# Side-chain replacements in a minibinder against a protein adenylyltransferase

The site on this protein adenylyltransferase poses a mixed chemical problem. Exposed leucine, phenylalanine and tryptophan side chains lie among arginines and acidic residues, spread over helices, strands and loops. A partner must cover the nonpolar groups without stranding the charges beside them. All structures and binding outcomes described here come from computation, not measurement.

Target sequence: MRRDAALKILREHKQELEGRYGVTRLGIFGSVARDEAAEDSDVDVVVEMAPDLFGRASLKEELETILGAKVDLVRYWRRMNHYLKRRIDMEAHYV

Starting binder sequence: NESEEKLKLRLEAIKEVAAMAEKIEEAEKGSAEEVKKPLKKLKKLVKFFEKVDPEFAKYLKKLVEAMKDILKEVESKEEEEQ

The 82-residue binder initially meets the target through its first helix, the following loop and its third helix. Replacements always refer to the binder, and each mutant is compared with the parent sequence, meaning the best design so far.

## 1. Glu25Ser + Glu26Asp + Lys62Arg

For Glu25Ser + Glu26Asp + Lys62Arg, predicted affinity is higher than for the starting sequence. Arg62 keeps the lysine's salt bridge to target Glu61, Ser25 largely withdraws from target Pro51, and position 26 still has no stable partner. Elsewhere, binder Glu73 gains a backbone hydrogen bond with target Asn81. No single replacement can be credited, and all three enter the parent sequence.

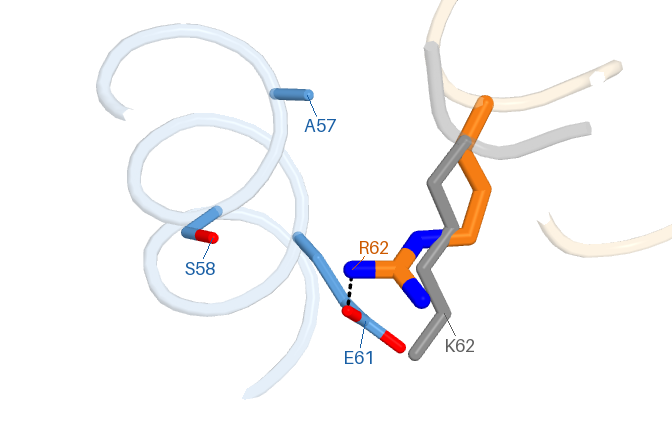
Lys62Arg beside target Ala57, Ser58 and Glu61, with the old side chain gray, the new one orange and target residues blue. In every panel, a dashed line is a polar contact in that particular model; the text goes by what most predictions agree on, which may be fewer bonds.

## 2. Glu73Leu

The Glu73Leu mutant is predicted to bind far more weakly than the parent sequence, and no reliable complex emerges. The glutamate forms a salt bridge with target Arg56 and a hydrogen bond to the backbone of target Arg75. Leucine's side chain can do neither, which suggests that this position needs its carboxylate.

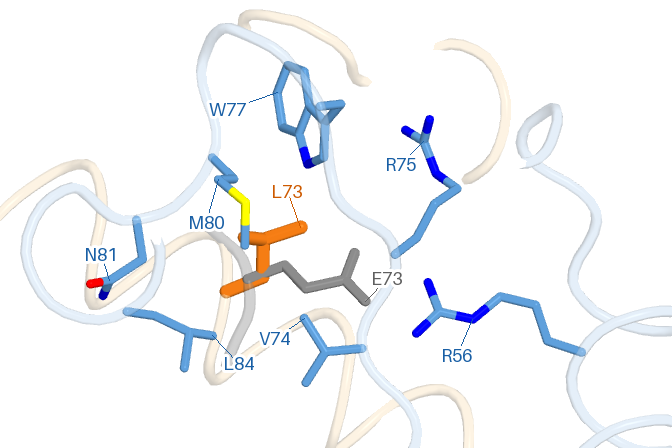
Glu73Leu, overlaid on the parent pose, near target Arg56, Val74, Arg75 and Asn81.

## 3. Ile70Val

In terms of predicted binding, Ile70Val is a step backward. Isoleucine rests against target Arg56, whereas valine, one carbon smaller, only grazes target Arg56 and Leu53. Neighbouring contacts rearrange, apparently without making up for the looser packing, and isoleucine stays.

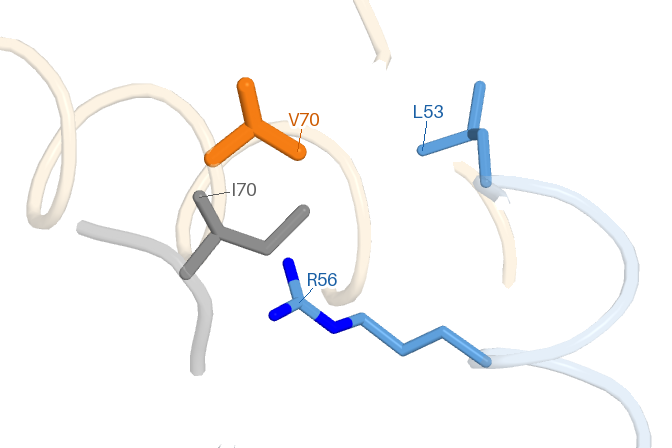
Ile70Val beside target Leu53 and Arg56.

## 4. Leu11Ile + Gly30Ser

With Leu11Ile + Gly30Ser, affinity will probably increase. Neither position touches the target consistently, before or after, but the binder settles differently. Its Ser25 now hydrogen-bonds to the backbone of target Leu53, and its Asp26 and Ala27 reach target Pro51 and Trp77, while its Asp69 loses a salt bridge to target Lys60. The benefit seems indirect, perhaps arising from the shape of the loop. Both replacements are carried forward.

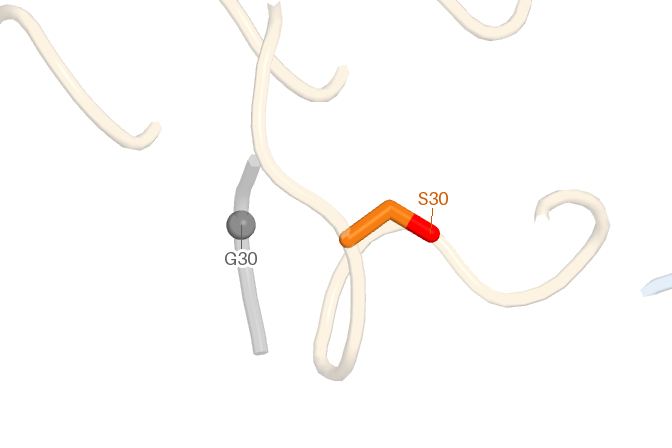
Gly30Ser, with the old binder overlaid on the new pose and no target residue near enough to draw.

## 5. Leu63Trp + Ala66Met

For Leu63Trp + Ala66Met, predicted affinity is much lower, with no dependable binding arrangement. In the parent sequence, Leu63 lies against target Phe54, and Ala66 against target Arg56 and Ala57. Both replacements add bulk where the helices already meet, so crowding is plausible, although either could be responsible.

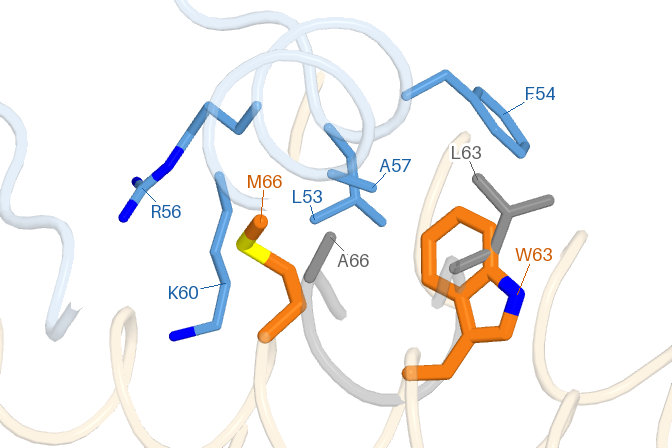
Leu63Trp + Ala66Met near target Leu53, Phe54, Arg56, Ala57 and Lys60.

## 6. Lys77Glu

The Lys77Glu mutant is modelled as a weaker binder than the parent sequence. The lysine, in the third helix, lies against target Arg79. Glutamate might be expected to pair with that arginine, but instead only brushes target Asn81 and Tyr83. Binder Ser25 and Asp26 also lose their contacts, so charge complementarity alone is a poor guide here.

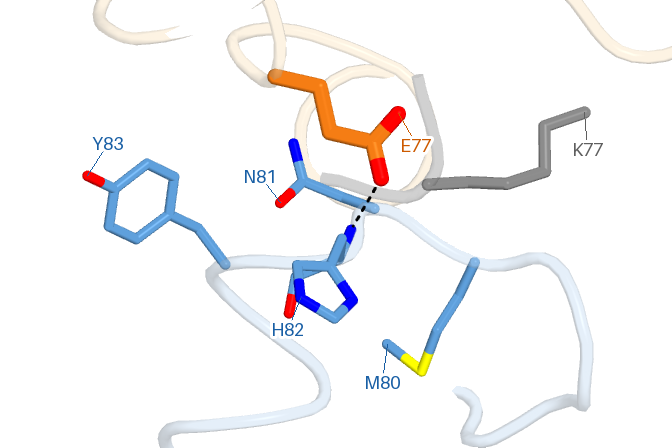
Lys77Glu near target Asn81 and Tyr83, with the old binder overlaid on the new pose.

## 7. Lys77Leu

For predicted binding, Lys77Leu is a large step backward. Leucine keeps the contact with target Arg79 and adds one with target Trp77. However, binder Ser25 loses its hydrogen bond, and binder Ala66 leaves target Arg56. The local hydrophobic gain may come at the expense of the wider fit, and lysine is retained.

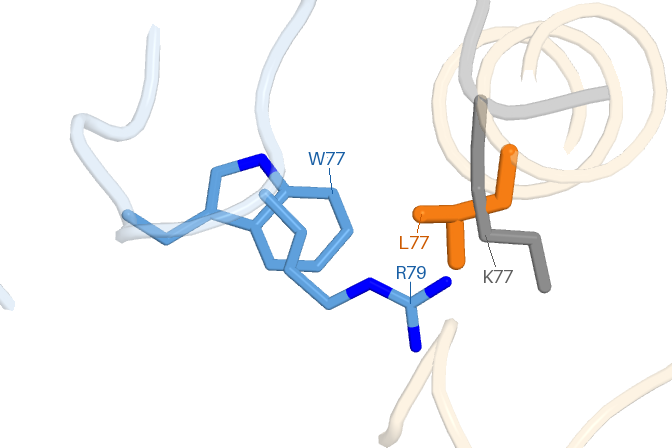
Lys77Leu beside target Trp77 and Arg79.

## 8. Met67Leu + Glu73Tyr

With Met67Leu + Glu73Tyr, affinity will probably fall sharply, and the complex cannot be placed with confidence. The parent's Met67 contacts target Leu53, while its Glu73 now pairs with both target Arg56 and Arg75. Tyrosine removes that charge, as leucine did earlier, making it the likelier cause, although Met67Leu may contribute.

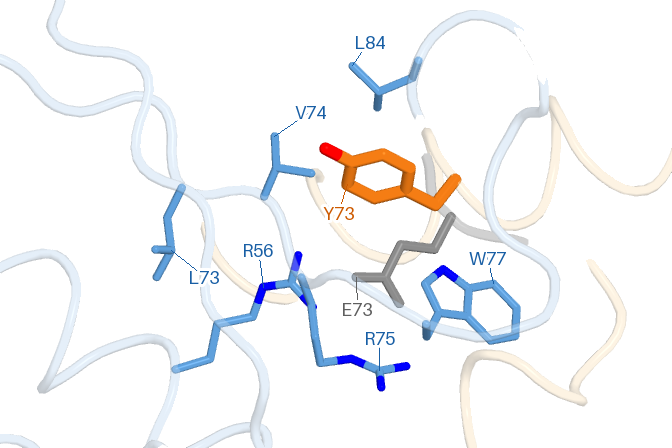
Glu73Tyr, overlaid on the parent pose, near target Arg56, Arg75 and Trp77.

## 9. Ala18Asp + Glu28Thr + Arg62Gln

For Ala18Asp + Glu28Thr + Arg62Gln, predicted affinity is far lower, and no trustworthy pose is found. Aspartate puts a charge where alanine meets target Phe54. The other replacements remove the charges that pair binder Glu28 with target Arg78 and binder Arg62 with target Glu61. Each could be costly, and their effects cannot be separated.

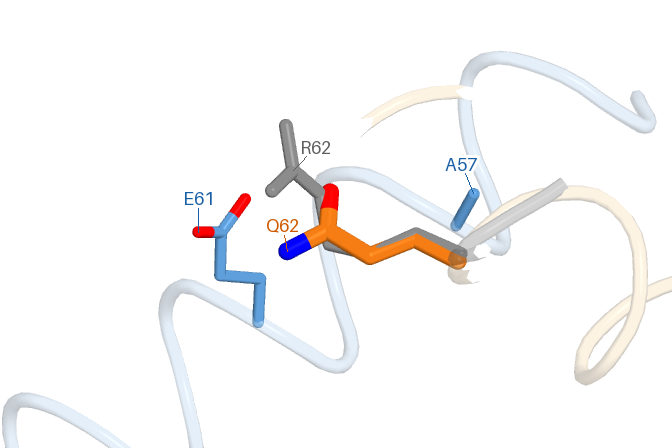
Arg62Gln, overlaid on the parent pose, near target Ala57 and Glu61.

## 10. Asp26Asn + Glu81Asn

The Asp26Asn + Glu81Asn mutant is expected to bind much more weakly than the parent sequence. Position 26 loses its contact with target Pro51, and position 81 its salt bridge with target Arg79. The binder shifts, giving up further contacts at Ser25, Ala27 and Glu28. Removing two negative charges plausibly weakens attraction to this arginine-rich surface.

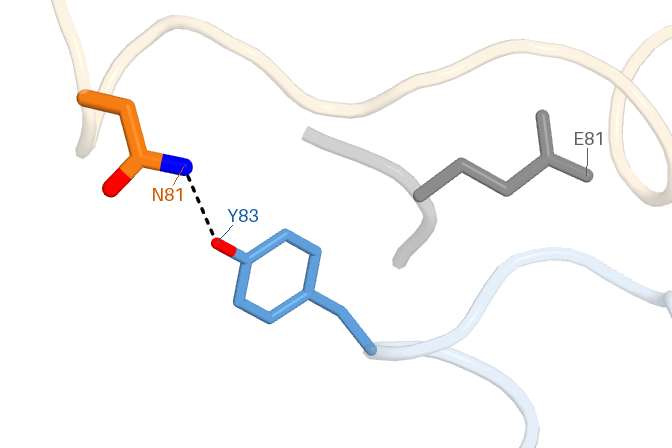
Glu81Asn near target Tyr83, with the old binder overlaid on the new pose.

## 11. Ala27Thr + Lys77Pro

In the models, Ala27Thr + Lys77Pro is a setback for binding. Threonine loses the alanine's contact with target Trp77, and proline meets target Tyr83 instead of Arg79. The hydrogen bond from binder Ser25 also disappears. Proline may distort the third helix, but the loop replacement could equally be at fault.

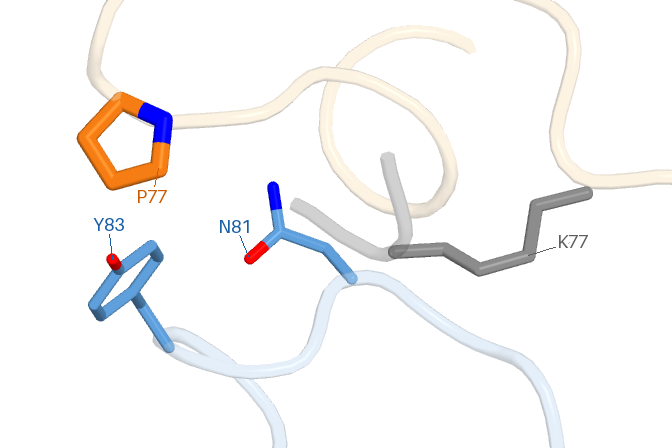
Lys77Pro near target Asn81 and Tyr83, with the old binder overlaid on the new pose.

## 12. Ala27Pro

With Ala27Pro, affinity will probably rise. Alanine touches only target Trp77, whereas proline reaches both Trp77 and Pro51 on the target. Its ring offers more nonpolar surface and restricts the backbone, which may hold this loop in a suitable shape. Pro27 joins the parent sequence.

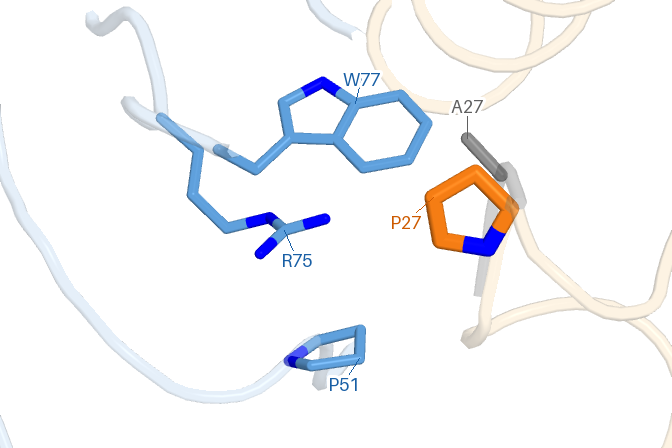
Ala27Pro among target Pro51, Arg75 and Trp77.

## 13. Ser76Asp

For Ser76Asp, predicted affinity is higher. Serine and aspartate both rest against target Asn81, so the contacts do not explain the gain. A compact acidic side chain may suit the neighbourhood of target Arg79, although no salt bridge forms. Asp76 is carried forward.

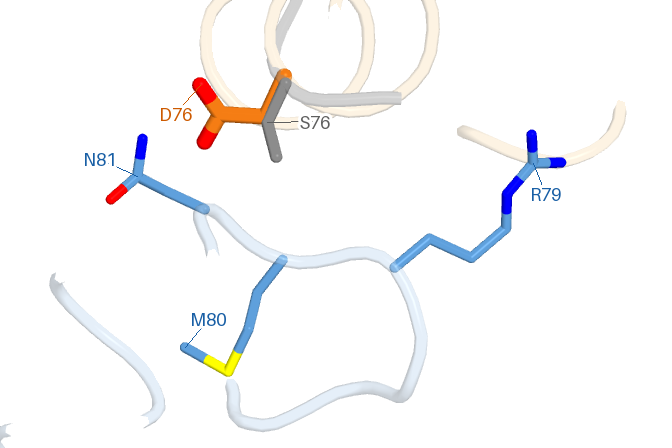
Ser76Asp beside target Arg79, Met80 and Asn81.

## 14. Glu33Lys + Lys77Leu + Glu80Ala

The Glu33Lys + Lys77Leu + Glu80Ala mutant is predicted to bind about as well as the parent sequence. Position 33 stays off the interface, leucine again adds contact with target Trp77, and alanine gives up a salt bridge to target Arg79. This time binder Ser25 keeps its hydrogen bond. The cost of Lys77Leu thus seems to depend on the surrounding sequence. The parent is unchanged.

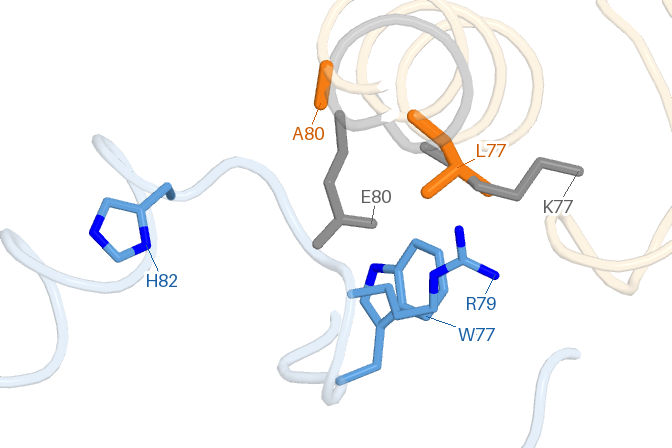
Lys77Leu + Glu80Ala near target Trp77, Arg79 and His82.

## 15. Glu4Pro + Glu34Ile + Lys77Leu

In terms of predicted binding, Glu4Pro + Glu34Ile + Lys77Leu is a major loss. Positions 4 and 34, in the first and second helices, have no steady target partner before or after. Leucine touches target Trp77 and Arg79 as in the preceding mutant, so the contacts leave the difference unexplained.

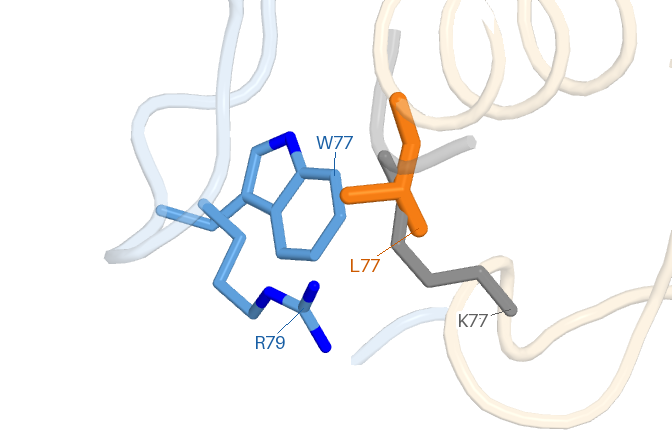
Lys77Leu beside target Trp77 and Arg79.

## 16. Glu4Pro

With Glu4Pro alone, affinity will probably stay about the same. Neither side chain engages the target, and proline is often tolerated near the start of a helix. The preceding loss therefore more likely involves Glu34Ile, Lys77Leu or the combination. Glu4Pro is not adopted.

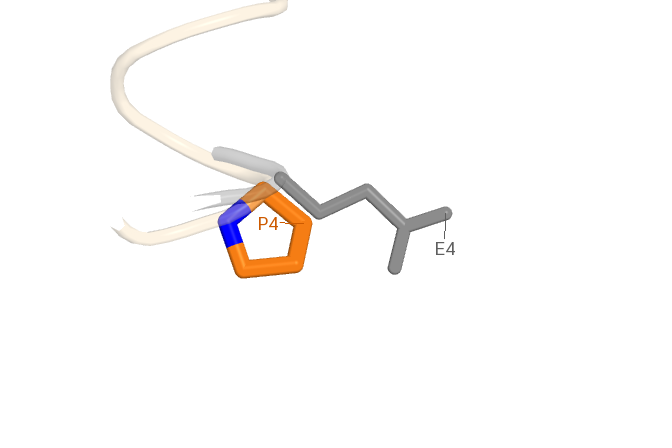
Glu4Pro, with no target residue near enough to draw.

## 17. Asp76Glu

For Asp76Glu, predicted affinity is lower, so aspartate remains. Glutamate keeps the contact with target Asn81 and even adds a hydrogen bond to its backbone, so lost contacts are not the explanation. Since the charge is unchanged, the longer, more flexible side chain may be harder to accommodate.

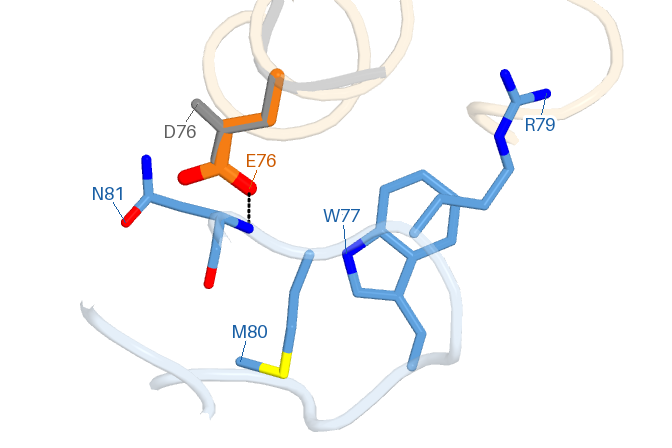
Asp76Glu near target Trp77, Arg79, Met80 and Asn81.

## 18. Asp26Glu + Glu80Asp

The Asp26Glu + Glu80Asp mutant is modelled as a far weaker binder than the parent sequence. Asp80 preserves the salt bridge to target Arg79, but Glu26 leaves target Pro51. Binder Ser25 loses its hydrogen bond, and binder Glu28 its pairing with target Arg79. Because both charges are conserved, side-chain length appears to matter, possibly most in the loop.

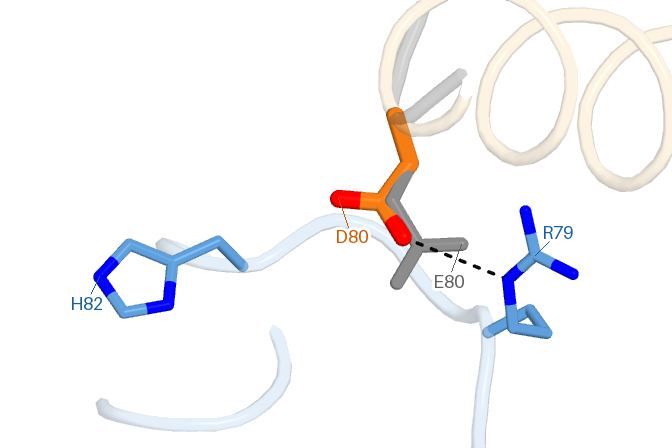
Glu80Asp beside target Arg79 and His82.

## The preferred design and the demands of the site

The best design is mutant 13, which carries Leu11Ile + Glu25Ser + Glu26Asp + Ala27Pro + Gly30Ser + Lys62Arg + Ser76Asp. Its interface is modelled with confidence, and it is predicted to bind far better than the starting sequence.

Final binder sequence: NESEEKLKLRIEAIKEVAAMAEKISDPEKSSAEEVKKPLKKLKKLVKFFEKVDPEFAKYLKRLVEAMKDILKEVEDKEEEEQ

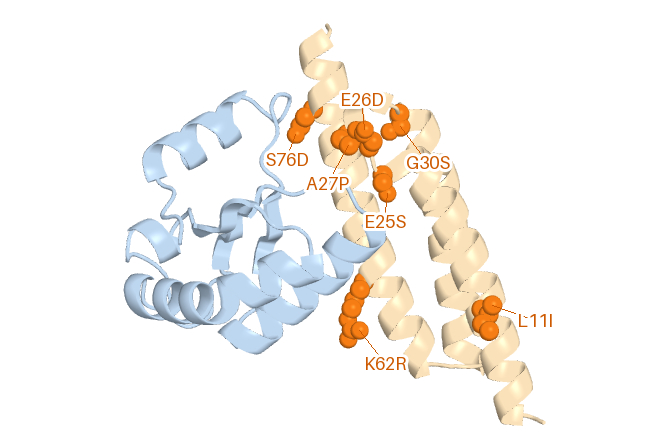
The final complex, with the target pale blue, the binder pale orange and side chains that differ from the start as orange spheres.

The predictions favor a close-fitting nonpolar patch beside a set of acidic side chains. Binder Val17, Ala18, Ala21, Leu63, Met67 and Ile70 cover target Leu53 and Phe54, while a small Ala66 sits against target Arg56 and Ala57. On the acidic side, binder Glu73 pairs with target Arg56 and Arg75, Asp69 with target Arg56, and Glu28, Glu80 and Glu81 with target Arg79. Binder Arg62 supplies the positive partner for target Glu61.

The models also prefer Ser25, Asp26 and Pro27 at the binder's first helix end and loop, where they engage the target's Leu53 backbone, Pro51 and Trp77. In the third helix, a short acid suits position 76, and lysine is the safest residue tried at 77.

The predictions argue against removing the charge at binder position 73, shortening Ile70 or lengthening Asp76. On evidence from combined replacements only, they also discourage added bulk at 63 and 66, a charge facing target Phe54, and replacing Asp26. Throughout, an extra contact counts for less than the fit of the whole interface.